The target is a bacterial DUF1883 domain-containing protein: MNHLNNEFDADAGDVAEVTLDRAANVLLMDSSNYDNYKQGRKYRYYGGYATKSPVRLAVPKHGHWHVVVDLGGGPGQVRASTRLLSGASV

The starting binder is an antibody Fv: VH: QVQLVQSGAEVKKPGSSVKVSCKASGYTFDLFAYSWVRQAPGQGLEWMGRINAYDGDTNYAQKFQGRVTITADKSTSTAYMELSSLRSEDTAVYYCARDLYNGFIPIFFDYWGQGTTVTVSS VL: QSVLTQPPSASGTPGQRVTISCSGSSSNIGDNDVNWYQQLPGTAPKLLIYDDDDRRRGVPDRFSGSKSGTSASLAISGLQSEDEADYYCAAWDDSLSADVFGGGIKLTVL

Backbone model:
Amino acid sequence: MNHLNNEFDADAGDVAEVTLDRAANVLLMDSSNYDNYKQGRKYRYYGGYATKSPVRLAVPKHGHWHVVVDLGGGPGQVRASTRLLSGASV
Amino acid sequence: QVQLVQSGAEVKKPGSSVKVSCKASGYTFDLFAYSWVRQAPGQGLEWMGRINAYDGDTNYAQKFQGRVTITADKSTSTAYMELSSLRSEDTAVYYCARDLYNGFIPIFFDYWGQGTTVTVSS
Amino acid sequence: QSVLTQPPSASGTPGQRVTISCSGSSSNIGDNDVNWYQQLPGTAPKLLIYDDDDRRRGVPDRFSGSKSGTSASLAISGLQSEDEADYYCAAWDDSLSADVFGGGIKLTVL
């Protein structure tokens, strides 16, 4: 499936902020579930179909994470950018 | 250190209202939602509602619809729950919790306030 | 009355494995992830397990969660006296558009 992937290391409570130019699926998954996603296997994720921008996805635990943006196999393109925000106040 | 610190205990008369505050620290407040959960003496946990601090969207359990108002103040990093038309069965400990509901699933409460005891007595 | 059903109590002895159950429906546990909360006497609940089986950072690995159909379980192996607490399952319910909790189960360590 055509998709955008942005990956990063994060801690619990960090937030991926995703900016979109159109409605799209915005999915946060760990590396094993991203491998499942790419292979068409059953996968687990956070997020869903976003109609607003920016989209904020909280990271539930320490690890390597992927933000995936896709159109569900539908036509067209989406532009997205992701930044990681610290959940801790500095 | 993520912390949620709630306002102190309240003693209220039936028919009045109570407003409980929940001040967040150690993180950026409006990245999360905030749920309110109560626990009557000797009873279990009961979800009352939530506010998404980013956009102000609220969702209330049907039991409390019309009596509860949940708000958030980004400038003070504080969530509030107001319950009106109090009666004796509203006597409970009221908890706020940081809620990873951002308009999507999953939903869990990763940090909780210490609780605020509200006693409603005539 | 709670939307999710838990037995009111369970017990075990130190070192044993105990399993705590939670029953729901297709509109909650069947469609949505289950979370588990521990409440020690006189304290706020704390998250133990989220997304059915993921352990919160700092929770001992003797706690584990699982789900089958519309039922979920929390297992505690190597039971310790400090595990004596109330345990709540929780999930989103699609039909109620609300978070729901089990009634809580009091675990006694004998």

The site spans the target strands around Val15, Gly48 and Val55 to Val59, with loops carrying Arg44, Tyr46, Pro60, Lys61 and Gly87. At the start, heavy-chain CDR-H3 lies across the strands, CDR-H1 reaches the target's C-terminal tail, and light-chain aspartates face target Arg44 and Lys61. Numbering is sequential along each chain and follows no antibody scheme. All structures and binding outcomes here are computed predictions, not measurements.

## Candidate 1

Weaker or stronger: the binder with heavy-chain N102T? Weaker, by prediction. In CDR-H3, Asn102 rests against target Arg56 and hydrogen-bonds to its backbone. Threonine is shorter and branched, and may fit less well, though the candidate cannot be placed reliably on the target.

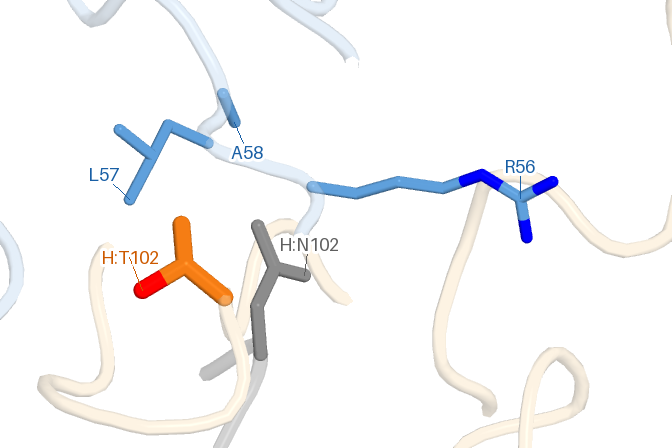
Heavy-chain N102T near target Arg56, Leu57 and Ala58, with the old side chain gray, the new one orange and target residues blue. Throughout, dashed lines are the polar contacts of just the one model drawn; the text follows the consensus of the predictions, so the two can differ.

## Candidate 2

Is light-chain D51E an upgrade? No, more of a predicted sidegrade, and it is not kept. In CDR-L2, Asp51 hydrogen-bonds to target Arg44 and Tyr46. The longer glutamate keeps the Tyr46 bond but gives up Arg44 for contact with target Pro60 and a salt bridge to Lys61, apparently an even trade.

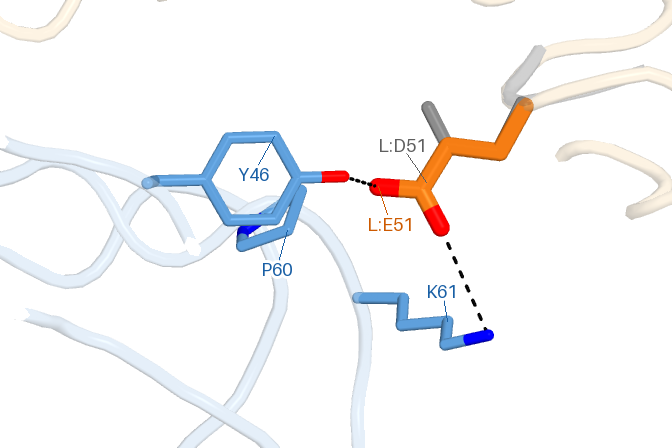
Light-chain D51E near target Tyr46, Pro60 and Lys61, with the old binder laid onto the new pose.

## Candidate 3

Is heavy-chain N102G likely to gain or lose affinity? It is predicted to lose affinity. Glycine removes the amide that bonds to the backbone of target Arg56 and may loosen the loop. No dependable binding arrangement emerges.

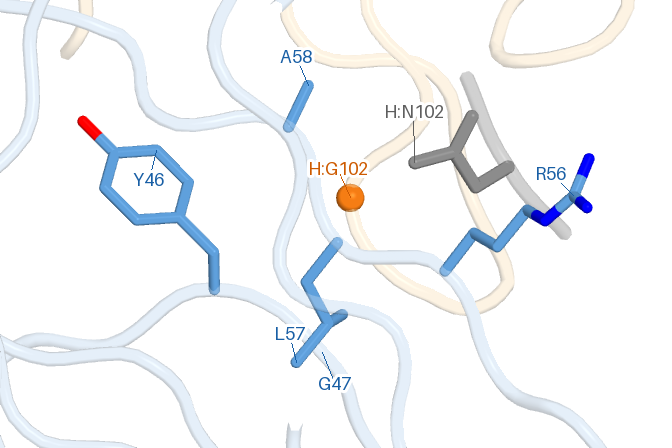
Heavy-chain N102G laid onto the earlier pose, near target Tyr46, Arg56 and Leu57.

## Candidate 4

Weaker or stronger: the binder with heavy-chain L31F/D110N? Weaker, as modelled. Leu31 in CDR-H1 nestles against target Val15, Arg56 and Leu85, while Asp110 in CDR-H3 has no consistent partner on the target. Phenylalanine might crowd that patch, but the new geometry is uncertain and neither mutation can be blamed alone.

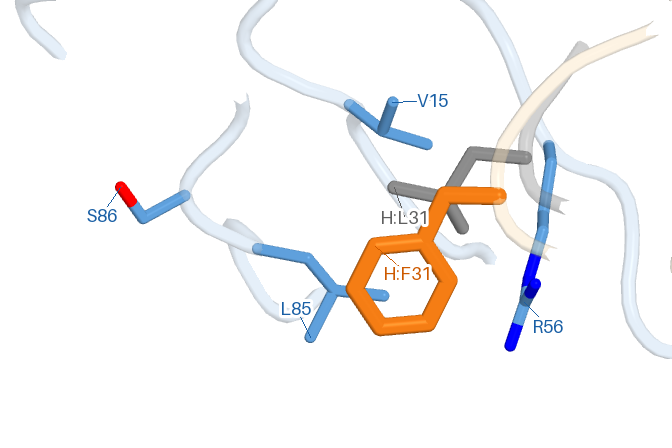
Heavy-chain L31F near target Val15, Arg56 and Leu85.

## Candidate 5

Is heavy-chain F32K an upgrade? No, a predicted downgrade. Phe32 in CDR-H1 lies against target Gly13 and Val15. A long, charged lysine probably suits this nonpolar spot poorly, although its contacts cannot be established.

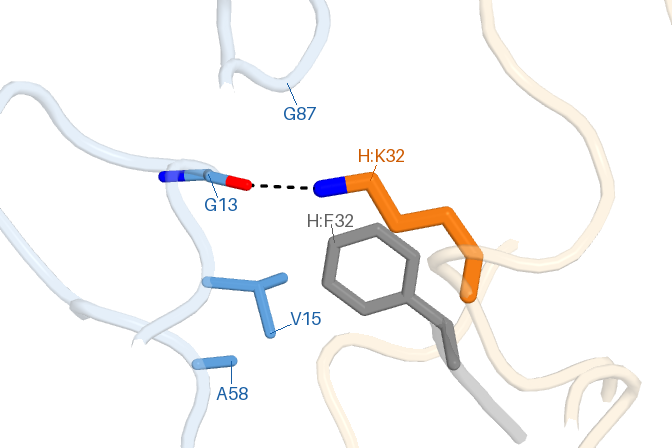
Heavy-chain F32K near target Gly13, Val15 and Ala58.

## Candidate 6

Should heavy-chain R98T gain or lose affinity? A loss is expected. Arg98, at the base of CDR-H3, only grazes target Gly13 and Gly87, and the candidate's placement is unclear. These contacts do not explain the loss; arginine may help support the loop.

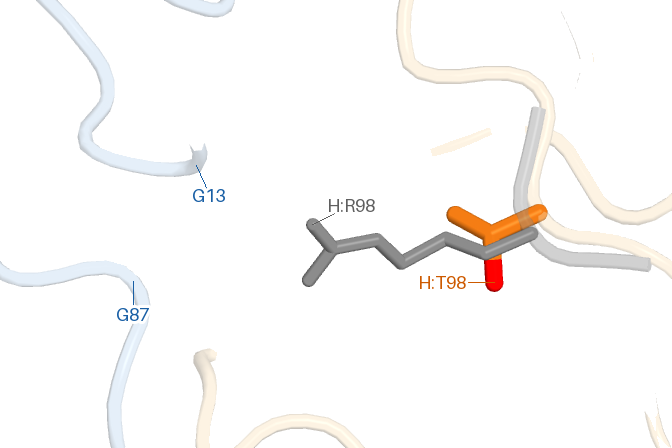
Heavy-chain R98T laid onto the earlier pose, near target Gly13 and Gly87.

## Candidate 7

Weaker or stronger: the binder with light-chain D51N? Neither, by prediction, so Asp51 stays. The neutral amide exchanges contacts with target Arg44 and Tyr46 for a hydrogen bond to the backbone of Pro60. Heavy-chain Phe108 also picks up target Val90, while heavy-chain Phe32 leaves target Val15. The changes seem to cancel.

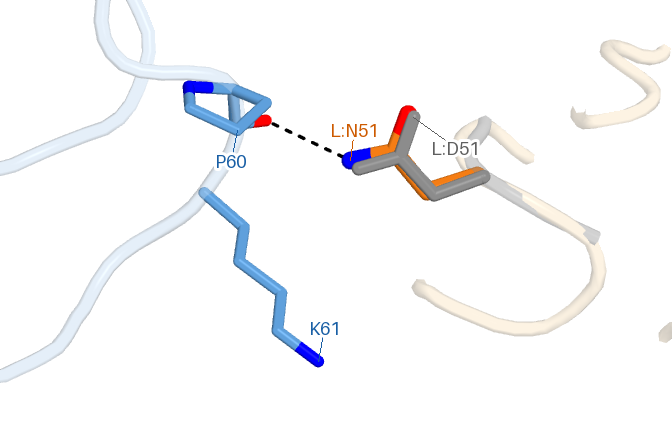
Light-chain D51N near target Pro60 and Lys61, with the old binder laid onto the new pose.

## Candidate 8

Is heavy-chain N102E an upgrade? No, a computed downgrade. The compact amide bonded to the backbone of target Arg56 becomes a longer, charged group. No trustworthy pose results, so a mismatch in size or chemistry is only an inference.

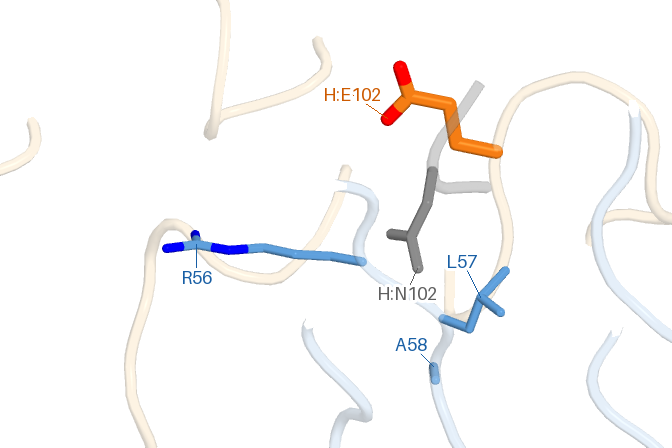
Heavy-chain N102E laid onto the earlier pose, near target Arg56, Leu57 and Ala58.

## Candidate 9

Is heavy-chain L100W/I105H likely to gain or lose affinity? The prediction is a loss. In CDR-H3, Leu100 sits against target Ala58, and Ile105 brushes target Tyr46. Tryptophan adds bulk and histidine adds polarity; either could hurt, and the modelled complex is too uncertain to say how.

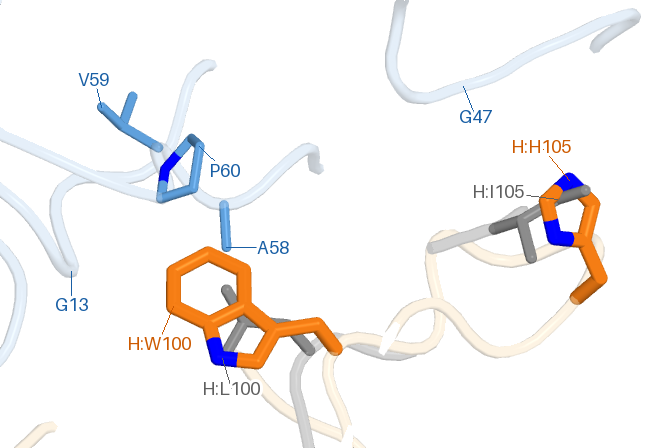
Heavy-chain L100W/I105H near target Gly13, Gly47, Ala58 and Pro60.

## Candidate 10

Weaker or stronger: the binder with heavy-chain F32S? Far stronger, by prediction, and it replaces the starting design as the incumbent. Serine gives up the ring's contacts with target Gly13 and Val15 and makes no lasting ones itself. However, heavy-chain Tyr27 now rests on target Gly13 and hydrogen-bonds to its backbone, while heavy-chain Thr28 bonds backbone to backbone with target Gly87. A small residue probably lets CDR-H1 settle in a way that phenylalanine and lysine do not.

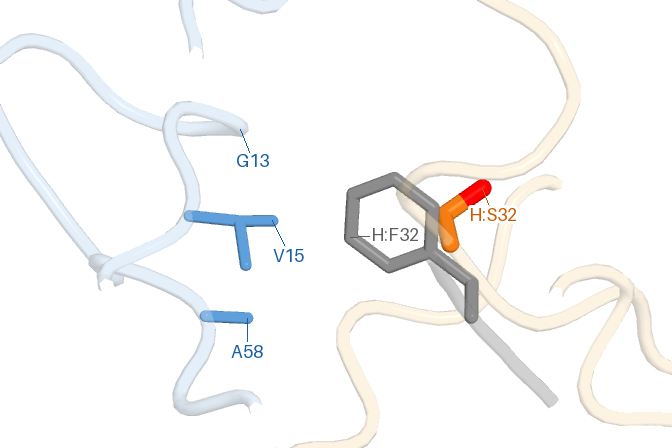
Heavy-chain F32S near target Gly13, Val15 and Ala58.

## Candidate 11

Is heavy-chain Y101K an upgrade? No, a predicted downgrade from the new incumbent. Tyr101 in CDR-H3 skims target Ala58, and lysine makes similarly faint contact with target Arg56 and Ala58. The contacts leave the loss unexplained.

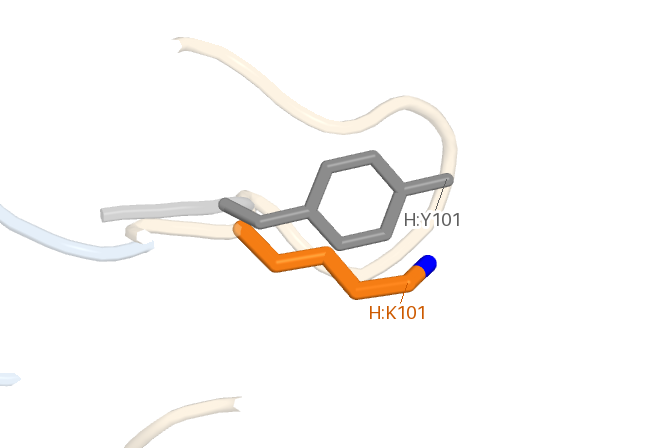
Heavy-chain Y101K, with no target residue close enough to be drawn.

## Candidate 12

Should light-chain Y50F gain or lose affinity? It is predicted to gain, and becomes the incumbent. Before the mutation, this framework tyrosine has only glancing contact with target Pro60 and Lys61. Phenylalanine sits against Lys61, and light-chain Asp52 gains a salt bridge to target Arg44. Removing the hydroxyl may let the ring seat more closely.

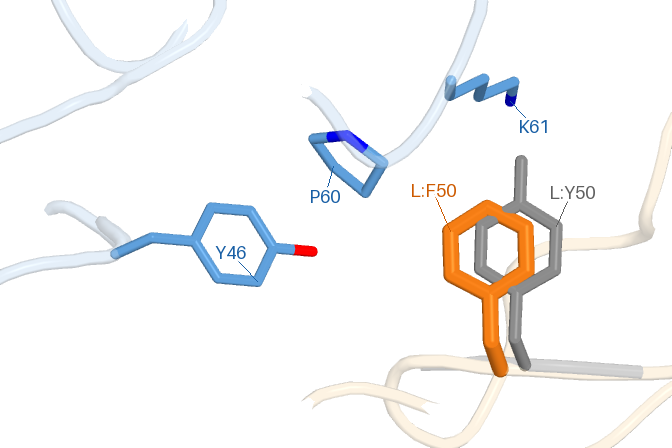
Light-chain Y50F near target Tyr46, Pro60 and Lys61.

## Candidate 13

Weaker or stronger: the binder with light-chain D33K? Neither, as modelled, so the incumbent stands. Reversing this CDR-L1 charge removes the salt bridges from light-chain Asp33 and Asp52 to target Arg44. Lysine instead lies along target Tyr46 and hydrogen-bonds to the backbone of Tyr45, which appears to compensate.

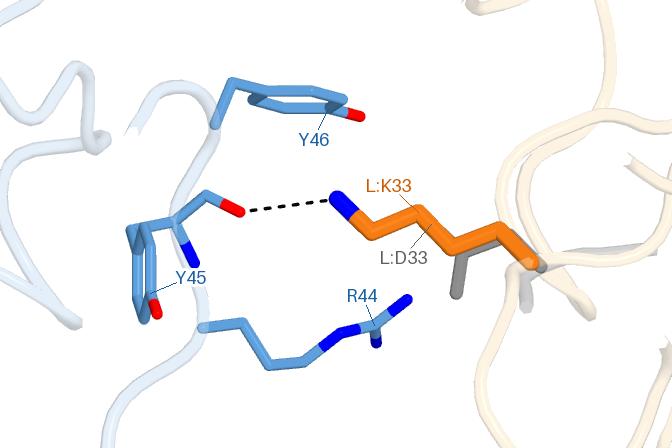
Light-chain D33K near target Arg44, Tyr45 and Tyr46.

## Candidate 14

Is heavy-chain G103D/light-chain D33K an upgrade? Yes, a predicted upgrade, and both mutations enter the incumbent. Gly103 in CDR-H3 hardly reaches target Arg56. Aspartate fits against target Val55 and Arg56, bonding to the Arg56 backbone through both its own backbone and its side chain.

Light-chain Lys33 repeats its earlier trade, and heavy-chain Leu31 loses contact with target Val15. Because D33K alone makes little difference, the gain probably comes from G103D, although the two may cooperate.

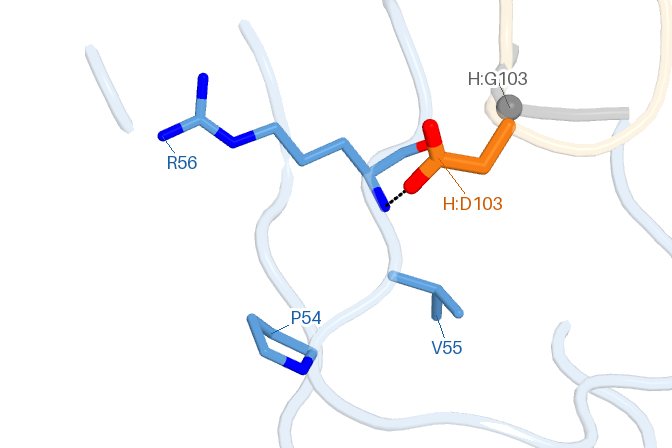
Heavy-chain G103D near target Pro54, Val55 and Arg56.

## Candidate 15

Is heavy-chain D103E/light-chain D54Y likely to gain or lose affinity? A large loss is predicted. Glutamate keeps the charge at position 103 but loses the hold on target Val55 and Arg56, perhaps because it is too long. In CDR-L2, tyrosine leans on target Arg44 and forfeits the salt bridge to target Lys61. Heavy-chain Leu100 also parts from target Gly13. The two mutations' effects cannot be separated.

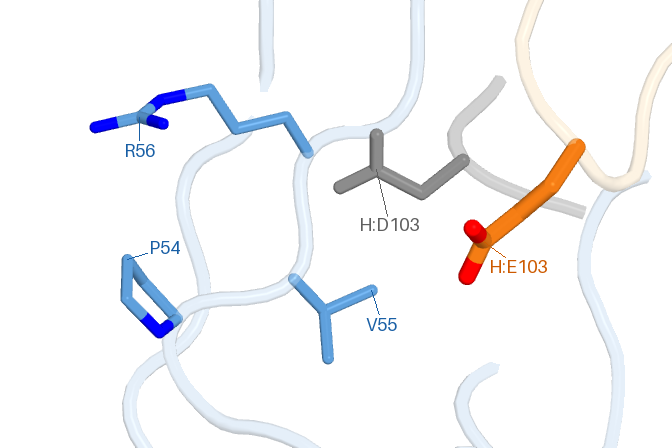
Heavy-chain D103E near target Pro54, Val55 and Arg56.

## Candidate 16

Weaker or stronger: the binder with heavy-chain N102F? Far weaker, by prediction. In the incumbent, Asn102 rests on target Leu57. Phenylalanine reaches target Leu28, Tyr46 and Ala58 as well, but heavy-chain Thr28 loses its packing and side-chain hydrogen bond with target Gly87. Accommodating the ring may shift the binder at the expense of CDR-H1.

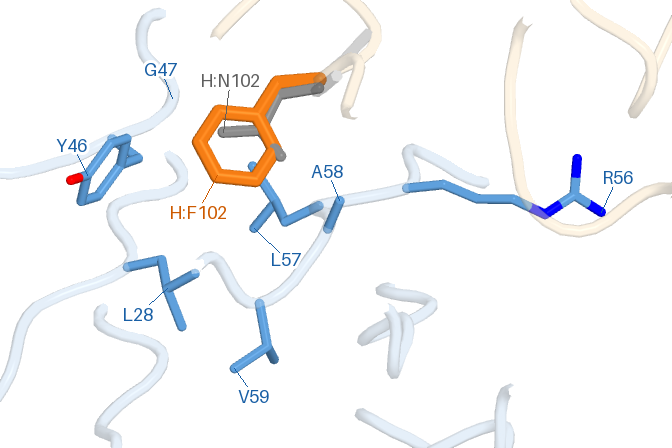
Heavy-chain N102F near target Leu28, Tyr46, Leu57 and Ala58.

## Candidate 17

Is heavy-chain N102Q an upgrade? No, a computed downgrade. Glutamine retains the amide and touches target Arg56 and Ala58 in addition to Leu57, yet heavy-chain Leu100 loses target Gly13. Since smaller and larger replacements both fare worse, the position seems to need asparagine's particular size and polarity.

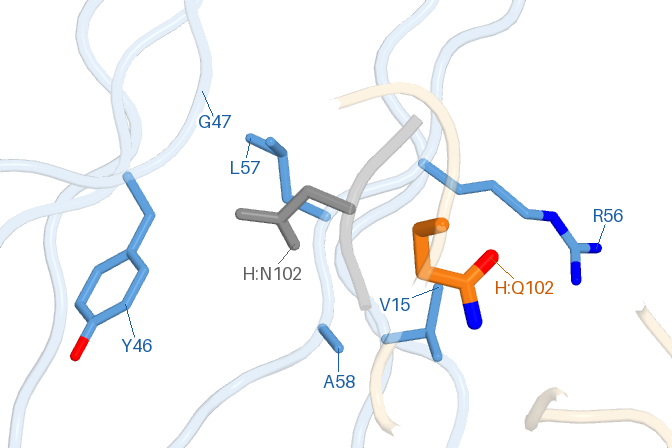
Heavy-chain N102Q near target Arg56, Leu57 and Ala58.

## What the target wants

The best design is candidate 14, which carries heavy-chain F32S/G103D and light-chain D33K/Y50F. It is predicted to bind far better than the start, with a confidently modelled interface.

Its sequence is: VH: QVQLVQSGAEVKKPGSSVKVSCKASGYTFDLSAYSWVRQAPGQGLEWMGRINAYDGDTNYAQKFQGRVTITADKSTSTAYMELSSLRSEDTAVYYCARDLYNDFIPIFFDYWGQGTTVTVSS VL: QSVLTQPPSASGTPGQRVTISCSGSSSNIGDNKVNWYQQLPGTAPKLLIFDDDDRRRGVPDRFSGSKSGTSASLAISGLQSEDEADYYCAAWDDSLSADVFGGGIKLTVL

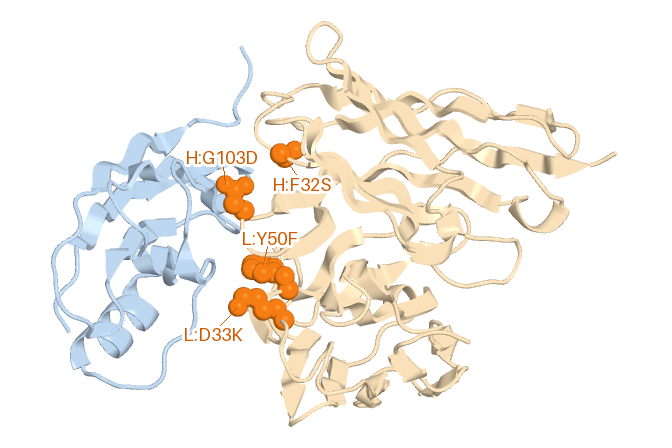
The whole final complex, with the target pale blue, the binder pale orange and side chains that differ from the start as orange spheres.

The predictions favor heavy-chain loops that hydrogen-bond to the target's backbone. In CDR-H1, that means a small serine at 32, with Tyr27 and Thr28 engaging target Gly13 and Gly87. In CDR-H3, it means Asn102 beside target Leu57 and Asp103 bonded to target Arg56. Heavy-chain Phe104, Ile107 and Phe108 supply nonpolar contact around target Val55, Tyr46 and Pro60 respectively, though no candidate tests them.

On the light chain, the predictions favor phenylalanine at 50 against target Lys61, in a design where Asp51 and Asp53 pair with target Arg44 and Asp54 pairs with Lys61. Light-chain positions 33 and 51 tolerate the polar alternatives tried.

The predictions argue against replacing heavy-chain Asn102, putting lysine at heavy-chain 32 or 101, or changing heavy-chain Arg98 to threonine. Larger residues at heavy-chain 31, 100 and 103 or light-chain 54 are also suspect, though tested only in pairs. Extra contacts at one position can come with weaker predicted binding, so each side chain is best judged by how the whole interface responds.